Researcher: The target is a bacterial SDR family oxidoreductase: MMLEGKTAIITGAARGIGLACAERFVKEGAKVVLADVMDDEGEAAAKRLSESGGHVCYRACDVTDKSQVEALIAFTRETYGRVDCVIANAGIVHTSDILELEEADFDRVIAVNLKGVFLTGQAAARAMRDQAPDADGSRGTIINMSSLNAVVAIPAITPYVIAKGGVNQWTKCLGIRMAPEAVRVNAIGPGSINTEMFQTVADDPAKMHAVLSRTPMERPGEPDEIAKVAVFLASHYSSYMTGQTVYPDGGRMGLNYVVPVRENAG

The starting design is a 72-residue minibinder: SRLTEEELEELEARADRYQEAADETFEEMVRRTKAAGGYAREDDLSFLIDLEDMLRLFRRDILEEVEEERRR

Folding the sequences together gives this model.
């Protein structure tokens, strides 16, 4: 178990990649606090994982609210004694033509996806600095959920793209600042992760061709495949990594041409 | 050009189908955003977002190839 005895906080953890990270962290021996604003789903997830033998609880937290973020850190220390890993995964998207985008919608996405990541990281870093290092000399790890779209822009979701670019720069700044404190700070920039969309693409030859031609591994990733990267970044196996964004994307970012598409890959 | 006019028209038809698929994907993204009160969770849309972008890029690549071939 790569995270045996570690305590983790995961925001945006009620479902999706955040929930997959929580499930994998529990399997790796971690104690996990799930944080979200989706209270019913978050409580149900915590209950399910606890009944399976995990040390898991849920705490409501709006990451745009500094006092709620500080209360989440305090709650975690009260419940499990320390904070060893924080995954800042809460995120939203607003779809609009760029010339029709309203200021309020821009502001909301920035508040969740950028300010919220900053507030979470700052509170986590302060708590980690003040606690004793573990047996490997680490005071903690912070993992920011970024996106391939921090590097590759999509105009339909402009505020999201801007926020994710900012998350990458935040990761560098906090990683540099916290290196003397034995706290590492990294980010994950996933590519296409969603099994529902894969089924939709399988029924539409044009969509299938587009997905396969830009994804050398010829499939979307699974949420657990991202969660395993988070385990690596939380563990001592990444002990010399800080300030970095890693891109589990099936080969998409390195591609400067389309790949051959097999006709009957069904 | 190295392609026949019929082959160029086939590429244009294929580009049109990618445009249709991209537009449908964008409209689905908008519908899900509205259903979520204006702000969807990124995990709920991330694959559609990628798909919409890839469909438009592939269409653009095809049309650039057609244009280059017709200038020869």
């Amino acid at each position: 178990m790569m995270l045996e005895g570690k305590t983790a906080i995961i925001t945006g953890a009620a479902r999706g990649i955040g929930l997959a990270c929580a499930e994998r962290f529990v399997k790796e021996g971690a104690k996990v606090v799930l944080a979200d604003v989706m209270d019913d789903e978050g409580e149900a997830a915590a209950k399910r994982l606890s009944e399976s033998g995990g040390h898991v609880c849920y705490r409501a937290c709006d990451v745009t609210d500094k006092s709620q973020v500080e209360a989440l850190i305090a709650f975690t220390r009260e419940t499990y004694g320390r904070v060893d890993c924080v995954i800042a995964n809460a995120g939203i998207v607003h779809t609009s033509d760029i010339l029709e985008l309203e200021e309020a919608d821009f502001d909301r996405v920035i508040a969740v996806n950028l300010k919220g990541v900053f507030l979470t990281g700052q509170a986590a870093a302060r708590a980690m600095r003040d606690q004793a290092p573990d047996a490997d000399g680490s005071r903690g790890t912070i993992i920011n959920m970024s996106s391939l779209n921090a590097v590759v822009a999509i105009p339909a979701i402009t505020p999201y793209v801007i926020a994710k670019g900012g998350v990458n720069q935040w990761t560098k700044c906090l990683g540099i600042r916290m290196a003397p404190e034995a706290v590492r700070v990294n980010a994950i920039g996933p590519g296409s992760i969603n099994t529902e969309m894969f089924q939709t693409v399988a029924d539409d030859p044009a969509k299938m061709h587009a997905v396969l031609s830009r994804t050398p591994m010829e499939r979307p990733g699974e949420p657990d495949e991202i969660a395993k990267v988070a385990v690596f970044l939380a563990s001592h196996y990444s002990s010399y990594m800080t300030g970095q964004t890693v891109y589990p994307d099936g080969g998409r970012m390195g591609l400067n041409y389309v790949v051959p598409v097999r006709e009957n890959a069904g | 050009s190295r392609l026949t006019e019929e082959e160029l028209e086939e590429l244009e038809a294929r580009a049109d189908r990618y445009q249709e698929a991209a537009d449908e994907t964008f409209e689905e993204m908008v519908r899900r955003t509205k259903a979520a009160g204006g702000y969807a969770r990124e995990d709920d849309l991330s694959f559609l977002i990628d798909l919409e972008d890839m469909l438009r890029l592939f269409r653009r690549d095809i049309l650039e190839e057609v244009e280059e071939e017709r200038r020869r």

How does it sit?

Modeller: Two helices and their connecting loop form the interface. The loop runs along target Ile92 to His94, while the second helix sets charged side chains against target Arg15, Lys164 and Arg252 and hydrophobic ones near target Met197 and Val211. All structures and outcomes here are computed, not measured.

Researcher: I'll name binder residues first, then their target partners. Tyr18 rests on Ala206 and His209, Thr33 hydrogen-bonds to Thr95, and Phe58 grazes His209, Ser213 and Val258. Is p.Tyr18His + p.Thr33Gln + p.Phe58Asn predicted to engage the target more strongly?

Modeller: Yes, much more strongly, making it the incumbent. His18 keeps Ala206, Gln33 bonds to Thr95's backbone, and Asn58 hydrogen-bonds to Ser213 and Arg214. A polar group probably suits that edge better than a loose ring, though the three substitutions share the credit.

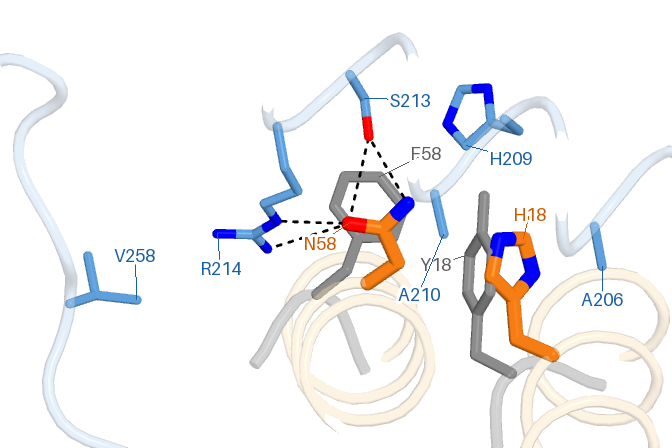
The substitutions p.Phe58Asn and p.Tyr18His near target Ala206, Ser213 and Arg214, with old side chains gray, new ones orange and target residues blue. These views use one predicted model apiece and draw its polar contacts as dashes; some don't hold up in repeat predictions, and the text doesn't count them.

Researcher: Ala40 pairs backbones with Val93, Asp44 forms a salt bridge with Arg15, and Ile49 touches Val93, Ile154 and Ile157. Would p.Ala40Tyr + p.Asp44Tyr + p.Ile49Met be a step backward?

Modeller: Yes, predicted binding worsens sharply. Tyr40 preserves the pairing, but Tyr44 leaves Arg15 for Glu196, and Met49 trades Ile154 for Tyr160. The lost charge pair may contribute.

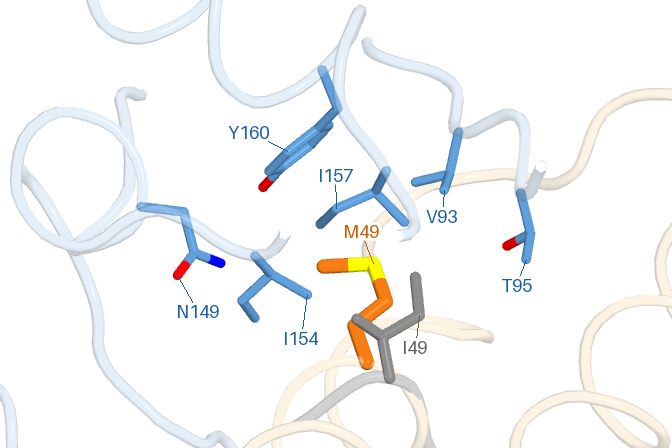
The substitution p.Ile49Met near target Val93, Ile154, Ile157 and Tyr160.

Researcher: Tyr39 lies against Ile92, His94 and Arg108 and bonds to Asp105. Asp50 and Asp61 pair with Arg252 and Arg214, respectively. Does p.Tyr39His + p.Asp50Asn + p.Asp61Phe show enhanced affinity?

Modeller: No, predicted affinity is diminished. His39 keeps those partners, Asn50 hydrogen-bonds to Asn149 and Arg252, and Phe61 meets Tyr257 and Val258. These contacts seemingly cannot replace two salt bridges.

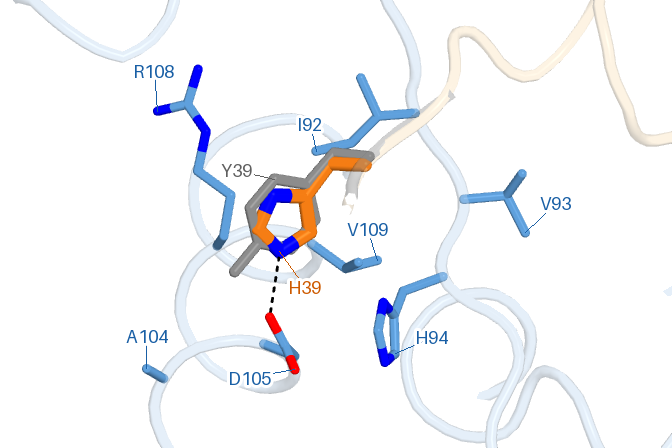
The substitution p.Tyr39His near target Ile92, His94, Asp105 and Arg108.

Researcher: Arg41 pairs with Asp36, bonds to Gly12's backbone and touches Arg15 and Met38. Phe47 nestles among Asn194, Met197, Phe198, Val211 and Pro220, and Ile49 has its hydrophobic patch. Is p.Arg41Ile + p.Phe47Leu + p.Ile49Tyr a stronger binder than the incumbent?

Modeller: No, it is predicted to be weaker. Ile41 retains only Met38, and Leu47 only Met197 and Phe198. Tyr49's new hydrogen bond to Tyr160 apparently cannot offset the lost polar anchor and emptier pocket.

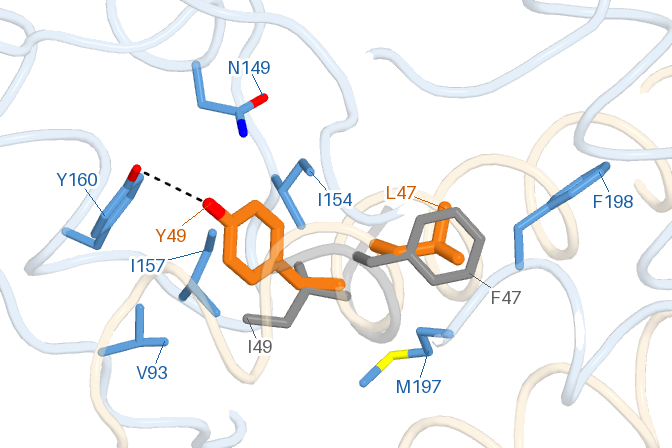
The substitutions p.Phe47Leu and p.Ile49Tyr near target Tyr160, Met197 and Phe198.

Researcher: Arg32 leans on Met197, Tyr39 bonds to Asp105, and Asp44 pairs with Arg15. Give me a call on p.Arg32Trp + p.Tyr39Leu + p.Asp44Ser: keep, cut or indifferent?

Modeller: Cut; modelled binding worsens greatly. Trp32 finds no lasting partner, Leu39 loses His94 and Asp105, and Ser44 scarcely reaches Arg15. Removing polar links at both 39 and 44 is plausibly costly.

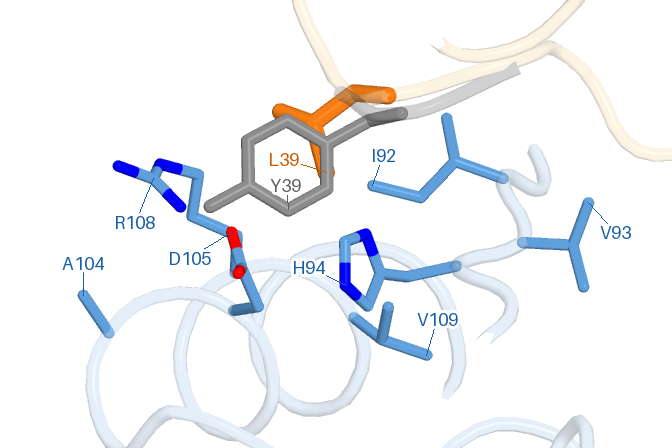
The substitution p.Tyr39Leu near target Ile92, His94, Asp105 and Arg108.

Researcher: Met29 brushes Thr95, Arg41 holds Asp36 and Gly12, and Leu51 touches Val201 and Lys207. Will p.Met29Leu + p.Arg41Trp + p.Leu51Tyr let the binder engage more strongly?

Modeller: No, far less strongly in the prediction. Leu29 meets Thr95, Trp41 covers Val37, Met38 and Ile92, and Tyr51 reaches Lys207, Ala210 and Val211. Bulk seems a poor replacement for arginine's charge, and the first helix also loses contacts around target Ala206.

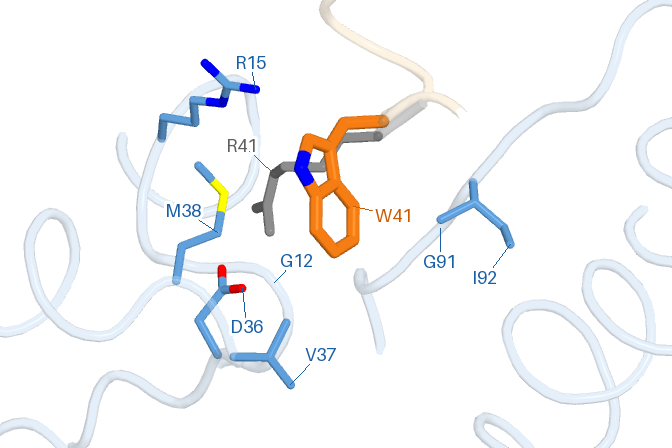
The substitution p.Arg41Trp near target Asp36, Val37, Met38 and Ile92.

Researcher: His18 touches Ala206, Leu45 touches Val93, and Arg60 sits near the like-charged Arg214. Would p.His18Lys + p.Leu45Tyr + p.Arg60Met set the binder back?

Modeller: Yes, predicted binding falls steeply. Lys18 bonds to His209 and Ala206's backbone, Tyr45 bonds to Thr95, and Met60 has no steady partner. Binder Asn58 loses its Arg214 bond, but the contacts hardly explain so large a drop.

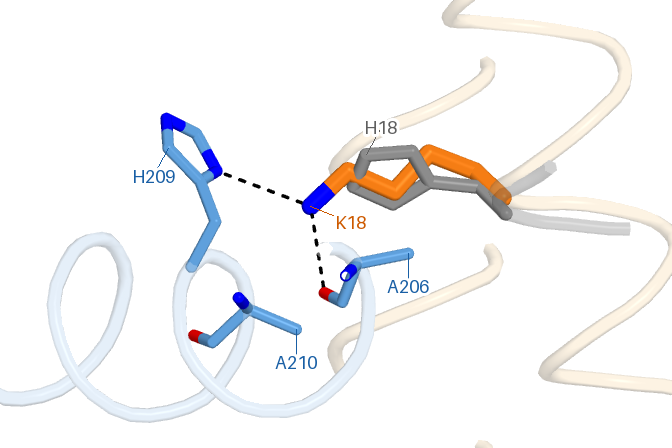
The substitution p.His18Lys near target Ala206 and His209.

Researcher: Ala21 touches Lys207, Asp43 sits on Gly16 and bonds to Ile17's backbone, and Leu55 spans Ala206, Lys207 and Ala210. Does p.Ala21Gly + p.Asp43Glu + p.Leu55Tyr enhance affinity?

Modeller: No, computed affinity is diminished. Gly21 loses contact, Tyr55 only skims the surface, and Glu43 switches to Arg15 and Thr195. Aspartate's shorter reach may suit the backbone site, and packing around target Lys207 also loosens.

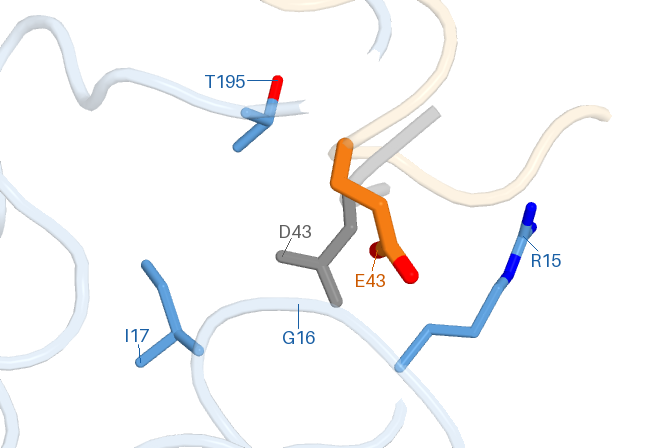
The substitution p.Asp43Glu near target Arg15, Gly16, Ile17 and Thr195.

Researcher: Phe26 grazes Thr95, Ala40 pairs backbones with Val93, and Glu64 has no steady partner. Is p.Phe26Tyr + p.Ala40Pro + p.Glu64Arg a stronger binder?

Modeller: Yes, stronger in the model, so it becomes the incumbent. Tyr26 settles on Thr95, Pro40 adds packing against Val93 while preserving the pairing, and Arg64 stays free. Proline may also stiffen the loop, though its effect is not isolated.

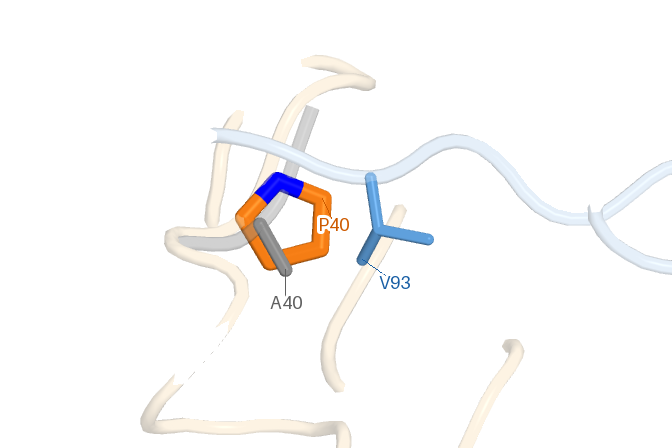
The substitution p.Ala40Pro beside target Val93.

Researcher: Glu42 pairs with Lys164 and bonds to Tyr160 and Gly91. Asp53 touches Ile154, and Leu57 touches Arg214. What is your call on p.Glu42Tyr + p.Asp53Asn + p.Leu57Ala?

Modeller: Cut; predicted binding worsens. Tyr42 keeps the Gly91 backbone bond and rests on Val93 and Tyr160, Asn53 retains Ile154, and Ala57 nearly loses Arg214. Leaving target Lys164 without its acid is a likely cost.

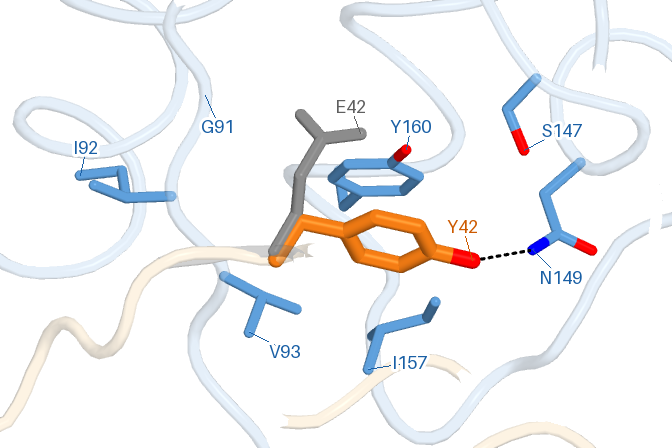
The substitution p.Glu42Tyr near target Gly91, Val93 and Tyr160.

Researcher: Arg14 bonds to Gly266's backbone, Phe47 fills its hydrophobic pocket, and Asn58 now bonds to His209, Ser213 and Arg214. Will p.Arg14Asp + p.Phe47Ile + p.Asn58Gly engage the target more strongly?

Modeller: No, less strongly, the model predicts. Asp14 just brushes Arg262, Gly58 loses its partners, and Ile47 contacts Ser192, Ile193 and Phe198. Like leucine, isoleucine may be too small to span that pocket.

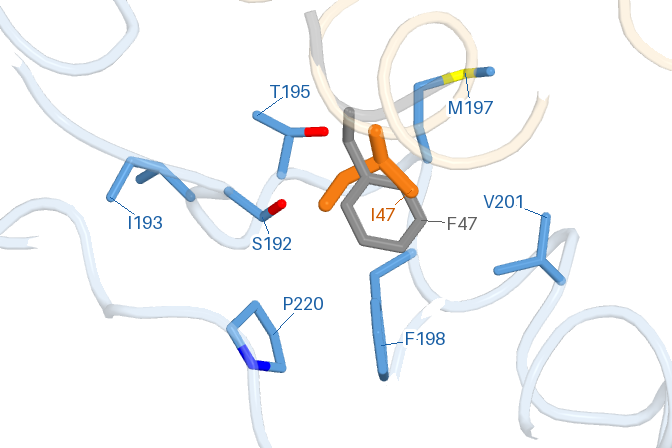
The substitution p.Phe47Ile near target Ser192, Ile193, Met197 and Phe198.

Researcher: With Arg14 on Gly266, His18 on Ala206 and Asn58 in its polar network, would p.Arg14Gln + p.His18Phe + p.Asn58Phe be a step backward?

Modeller: Yes, modelled binding is much worse. Gln14 disengages, Phe18 touches Ala206 and His209, and Phe58 touches His209 and Val258. Restoring that ring removes asparagine's hydrogen bonds, supporting a polar preference at 58.

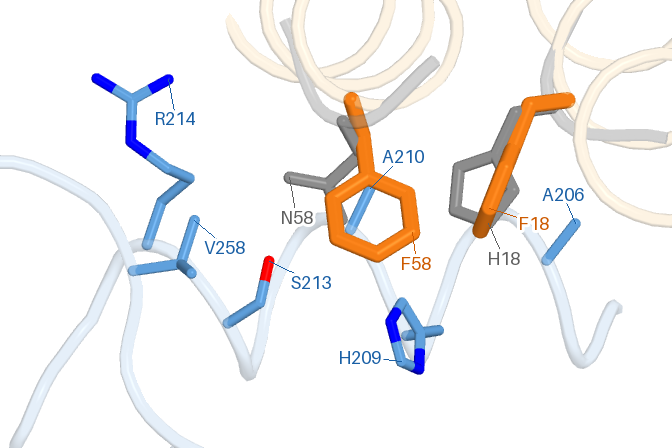
The substitutions p.Asn58Phe and p.His18Phe near target Ala206, His209, Ser213 and Val258.

Researcher: Pro40 hugs Val93, Asp43 bonds to Ile17's backbone, and Asp44 pairs with Arg15. Does p.Pro40Glu + p.Asp43Phe + p.Asp44Glu show enhanced affinity?

Modeller: No, expected affinity is diminished. Glu44 keeps the salt bridge, but Glu40 retains only the backbone pairing. Phe43 spreads over Gly16, Ile17, Asn194 and Pro223, yet cannot make aspartate's hydrogen bond, which may matter more.

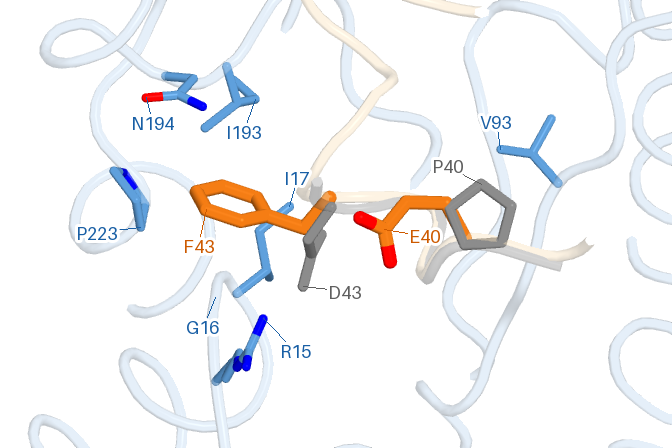
The substitutions p.Asp43Phe and p.Pro40Glu near target Gly16, Ile17, Val93 and Pro223.

Researcher: Arg14 reaches Gly266, His18 meets Ala206, and Arg41 grips Asp36 and Gly12. Is p.Arg14Val + p.His18Tyr + p.Arg41Gly stronger than the incumbent?

Modeller: No, weaker by prediction. Tyr18 gains a bond to His209, but Val14 disengages and Gly41 merely skims Gly91 to Val93. Losing the Asp36 salt bridge is again a suspect.

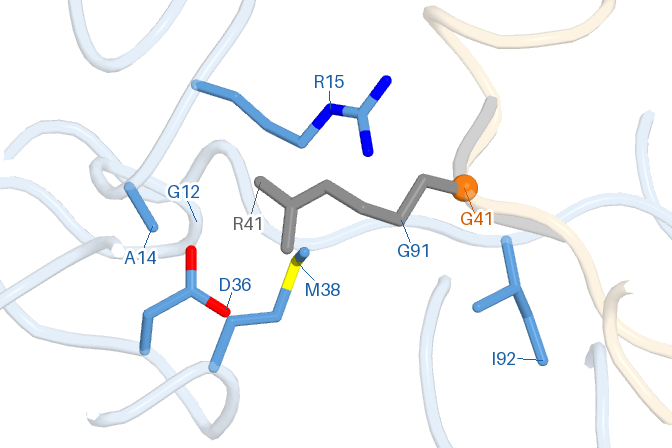
The substitution p.Arg41Gly near target Gly12, Asp36 and Gly91.

Researcher: His18 touches Ala206, Gln33 contacts His94 and Thr95, and Met54 lies among Ala210, Val211, Arg214 and Arg252. Keep, cut or indifferent on p.His18Leu + p.Gln33Thr + p.Met54Ala?

Modeller: Indifferent; predicted binding is about flat, and the incumbent stays. Leu18 and Ala54 largely lose contact, while Thr33 still bonds to Thr95. The binder shifts, and new contacts from its Tyr26 and Arg32 may compensate.

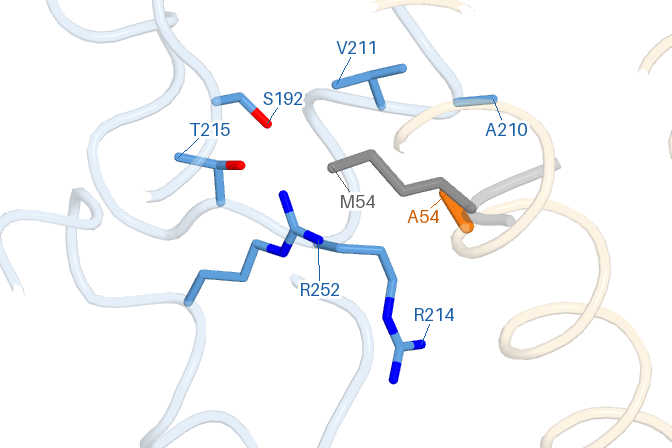
The substitution p.Met54Ala near target Ala210, Val211, Arg214 and Arg252.

Researcher: Arg14 and Asp43 bond to the backbones of Gly266 and Ile17, while Asp50 holds Ser192 and Arg252. Will p.Arg14His + p.Asp43Pro + p.Asp50Ser strengthen engagement?

Modeller: No, predicted engagement is far weaker. The model cannot place this candidate reliably, so its contacts are unknown. Removing two well-connected acids could be responsible.

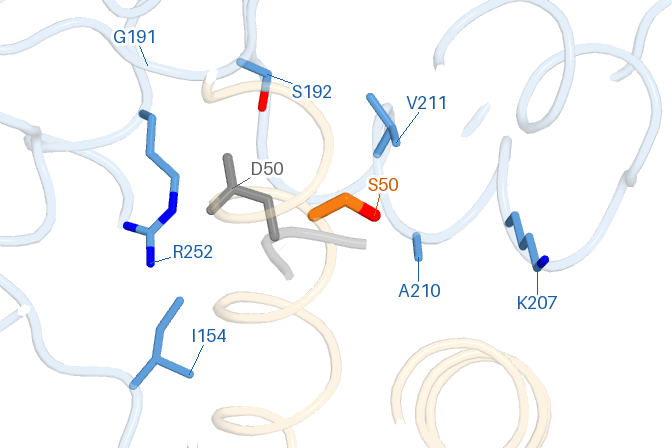
The substitution p.Asp50Ser near target Ser192 and Arg252.

Researcher: Ala21 and Leu55 both touch Lys207, and Arg41 pairs with Asp36. Would p.Ala21Ile + p.Arg41Ile + p.Leu55Phe be a step backward?

Modeller: Yes, computed binding worsens greatly. Ile21 and Phe55 keep their partners, but Ile41 only rests against Arg15 and Met38. Binder Glu24 also loses its salt bridge to Lys207, so two missing charge pairs may contribute.

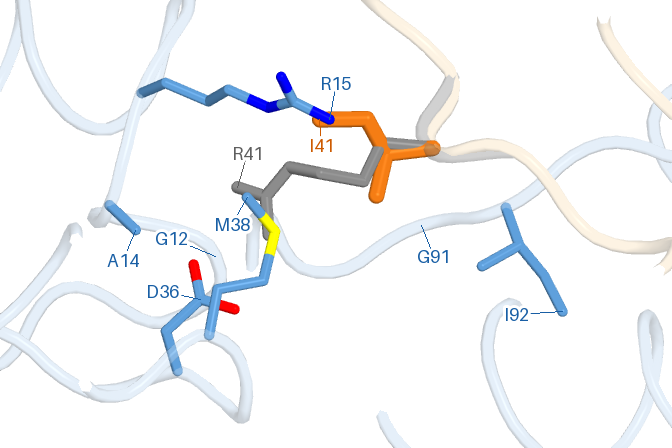
The substitution p.Arg41Ile near target Arg15, Asp36 and Met38.

Researcher: Binder Arg17 grazes Ala206, Gln33 bonds to Thr95's backbone, and Glu42 holds Tyr160 and Lys164. Does p.Arg17Val + p.Gln33Tyr + p.Glu42Val enhance affinity?

Modeller: No, predicted affinity is greatly diminished. Val17 remains peripheral, Tyr33 leaves Thr95 and bonds to His94, and Val42 keeps Gly91 but loses Lys164. As with tyrosine at 42, packing seems unable to replace the charge.

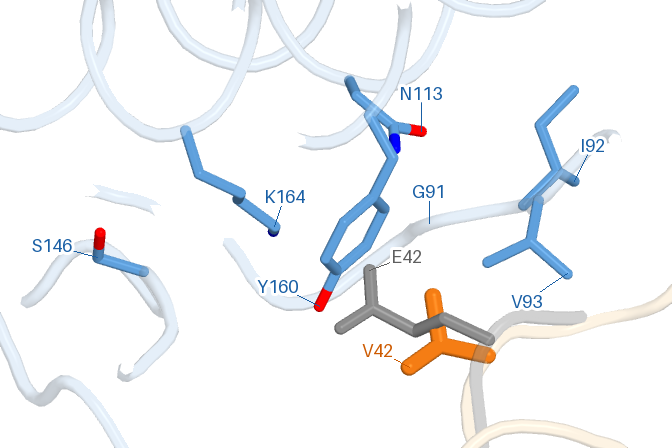
The substitution p.Glu42Val near target Gly91, Tyr160 and Lys164.

Researcher: Which design comes out best?

Modeller: The one carrying p.Tyr18His + p.Phe26Tyr + p.Thr33Gln + p.Ala40Pro + p.Phe58Asn + p.Glu64Arg, with a confidently modelled interface and far better predicted binding than the start: SRLTEEELEELEARADRHQEAADETYEEMVRRQKAAGGYPREDDLSFLIDLEDMLRLNRRDILREVEEERRR

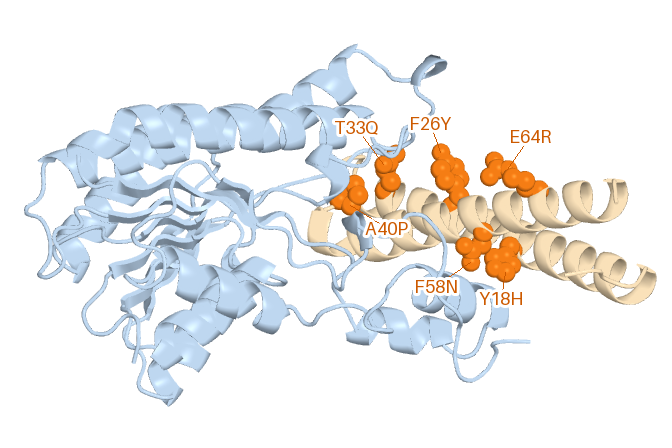
The final complex, with the target pale blue, the binder pale orange and side chains differing from the start as orange spheres.

Researcher: What does this target want from a binder?

Modeller: Substitutions came in groups, so each preference is an inference. The predictions favor matched charges: binder Arg41 for target Asp36, Glu42 for Lys164, an acid at 44 for Arg15, Asp50 for Arg252 and Asp61 for Arg214. They also favor Asp43 against target Ile17's backbone, Tyr39 reaching Asp105, and Pro40 against Val93.

In the second helix, they favor a large aromatic at 47, aliphatic side chains at 45, 49, 51 and 55, and a small hydrogen-bonding one at 58. Binder positions 18, 33 and 54 appear more flexible. The main thing to avoid is trading charge pairs or hydrogen bonds for hydrophobic packing, especially at binder positions 41 to 44.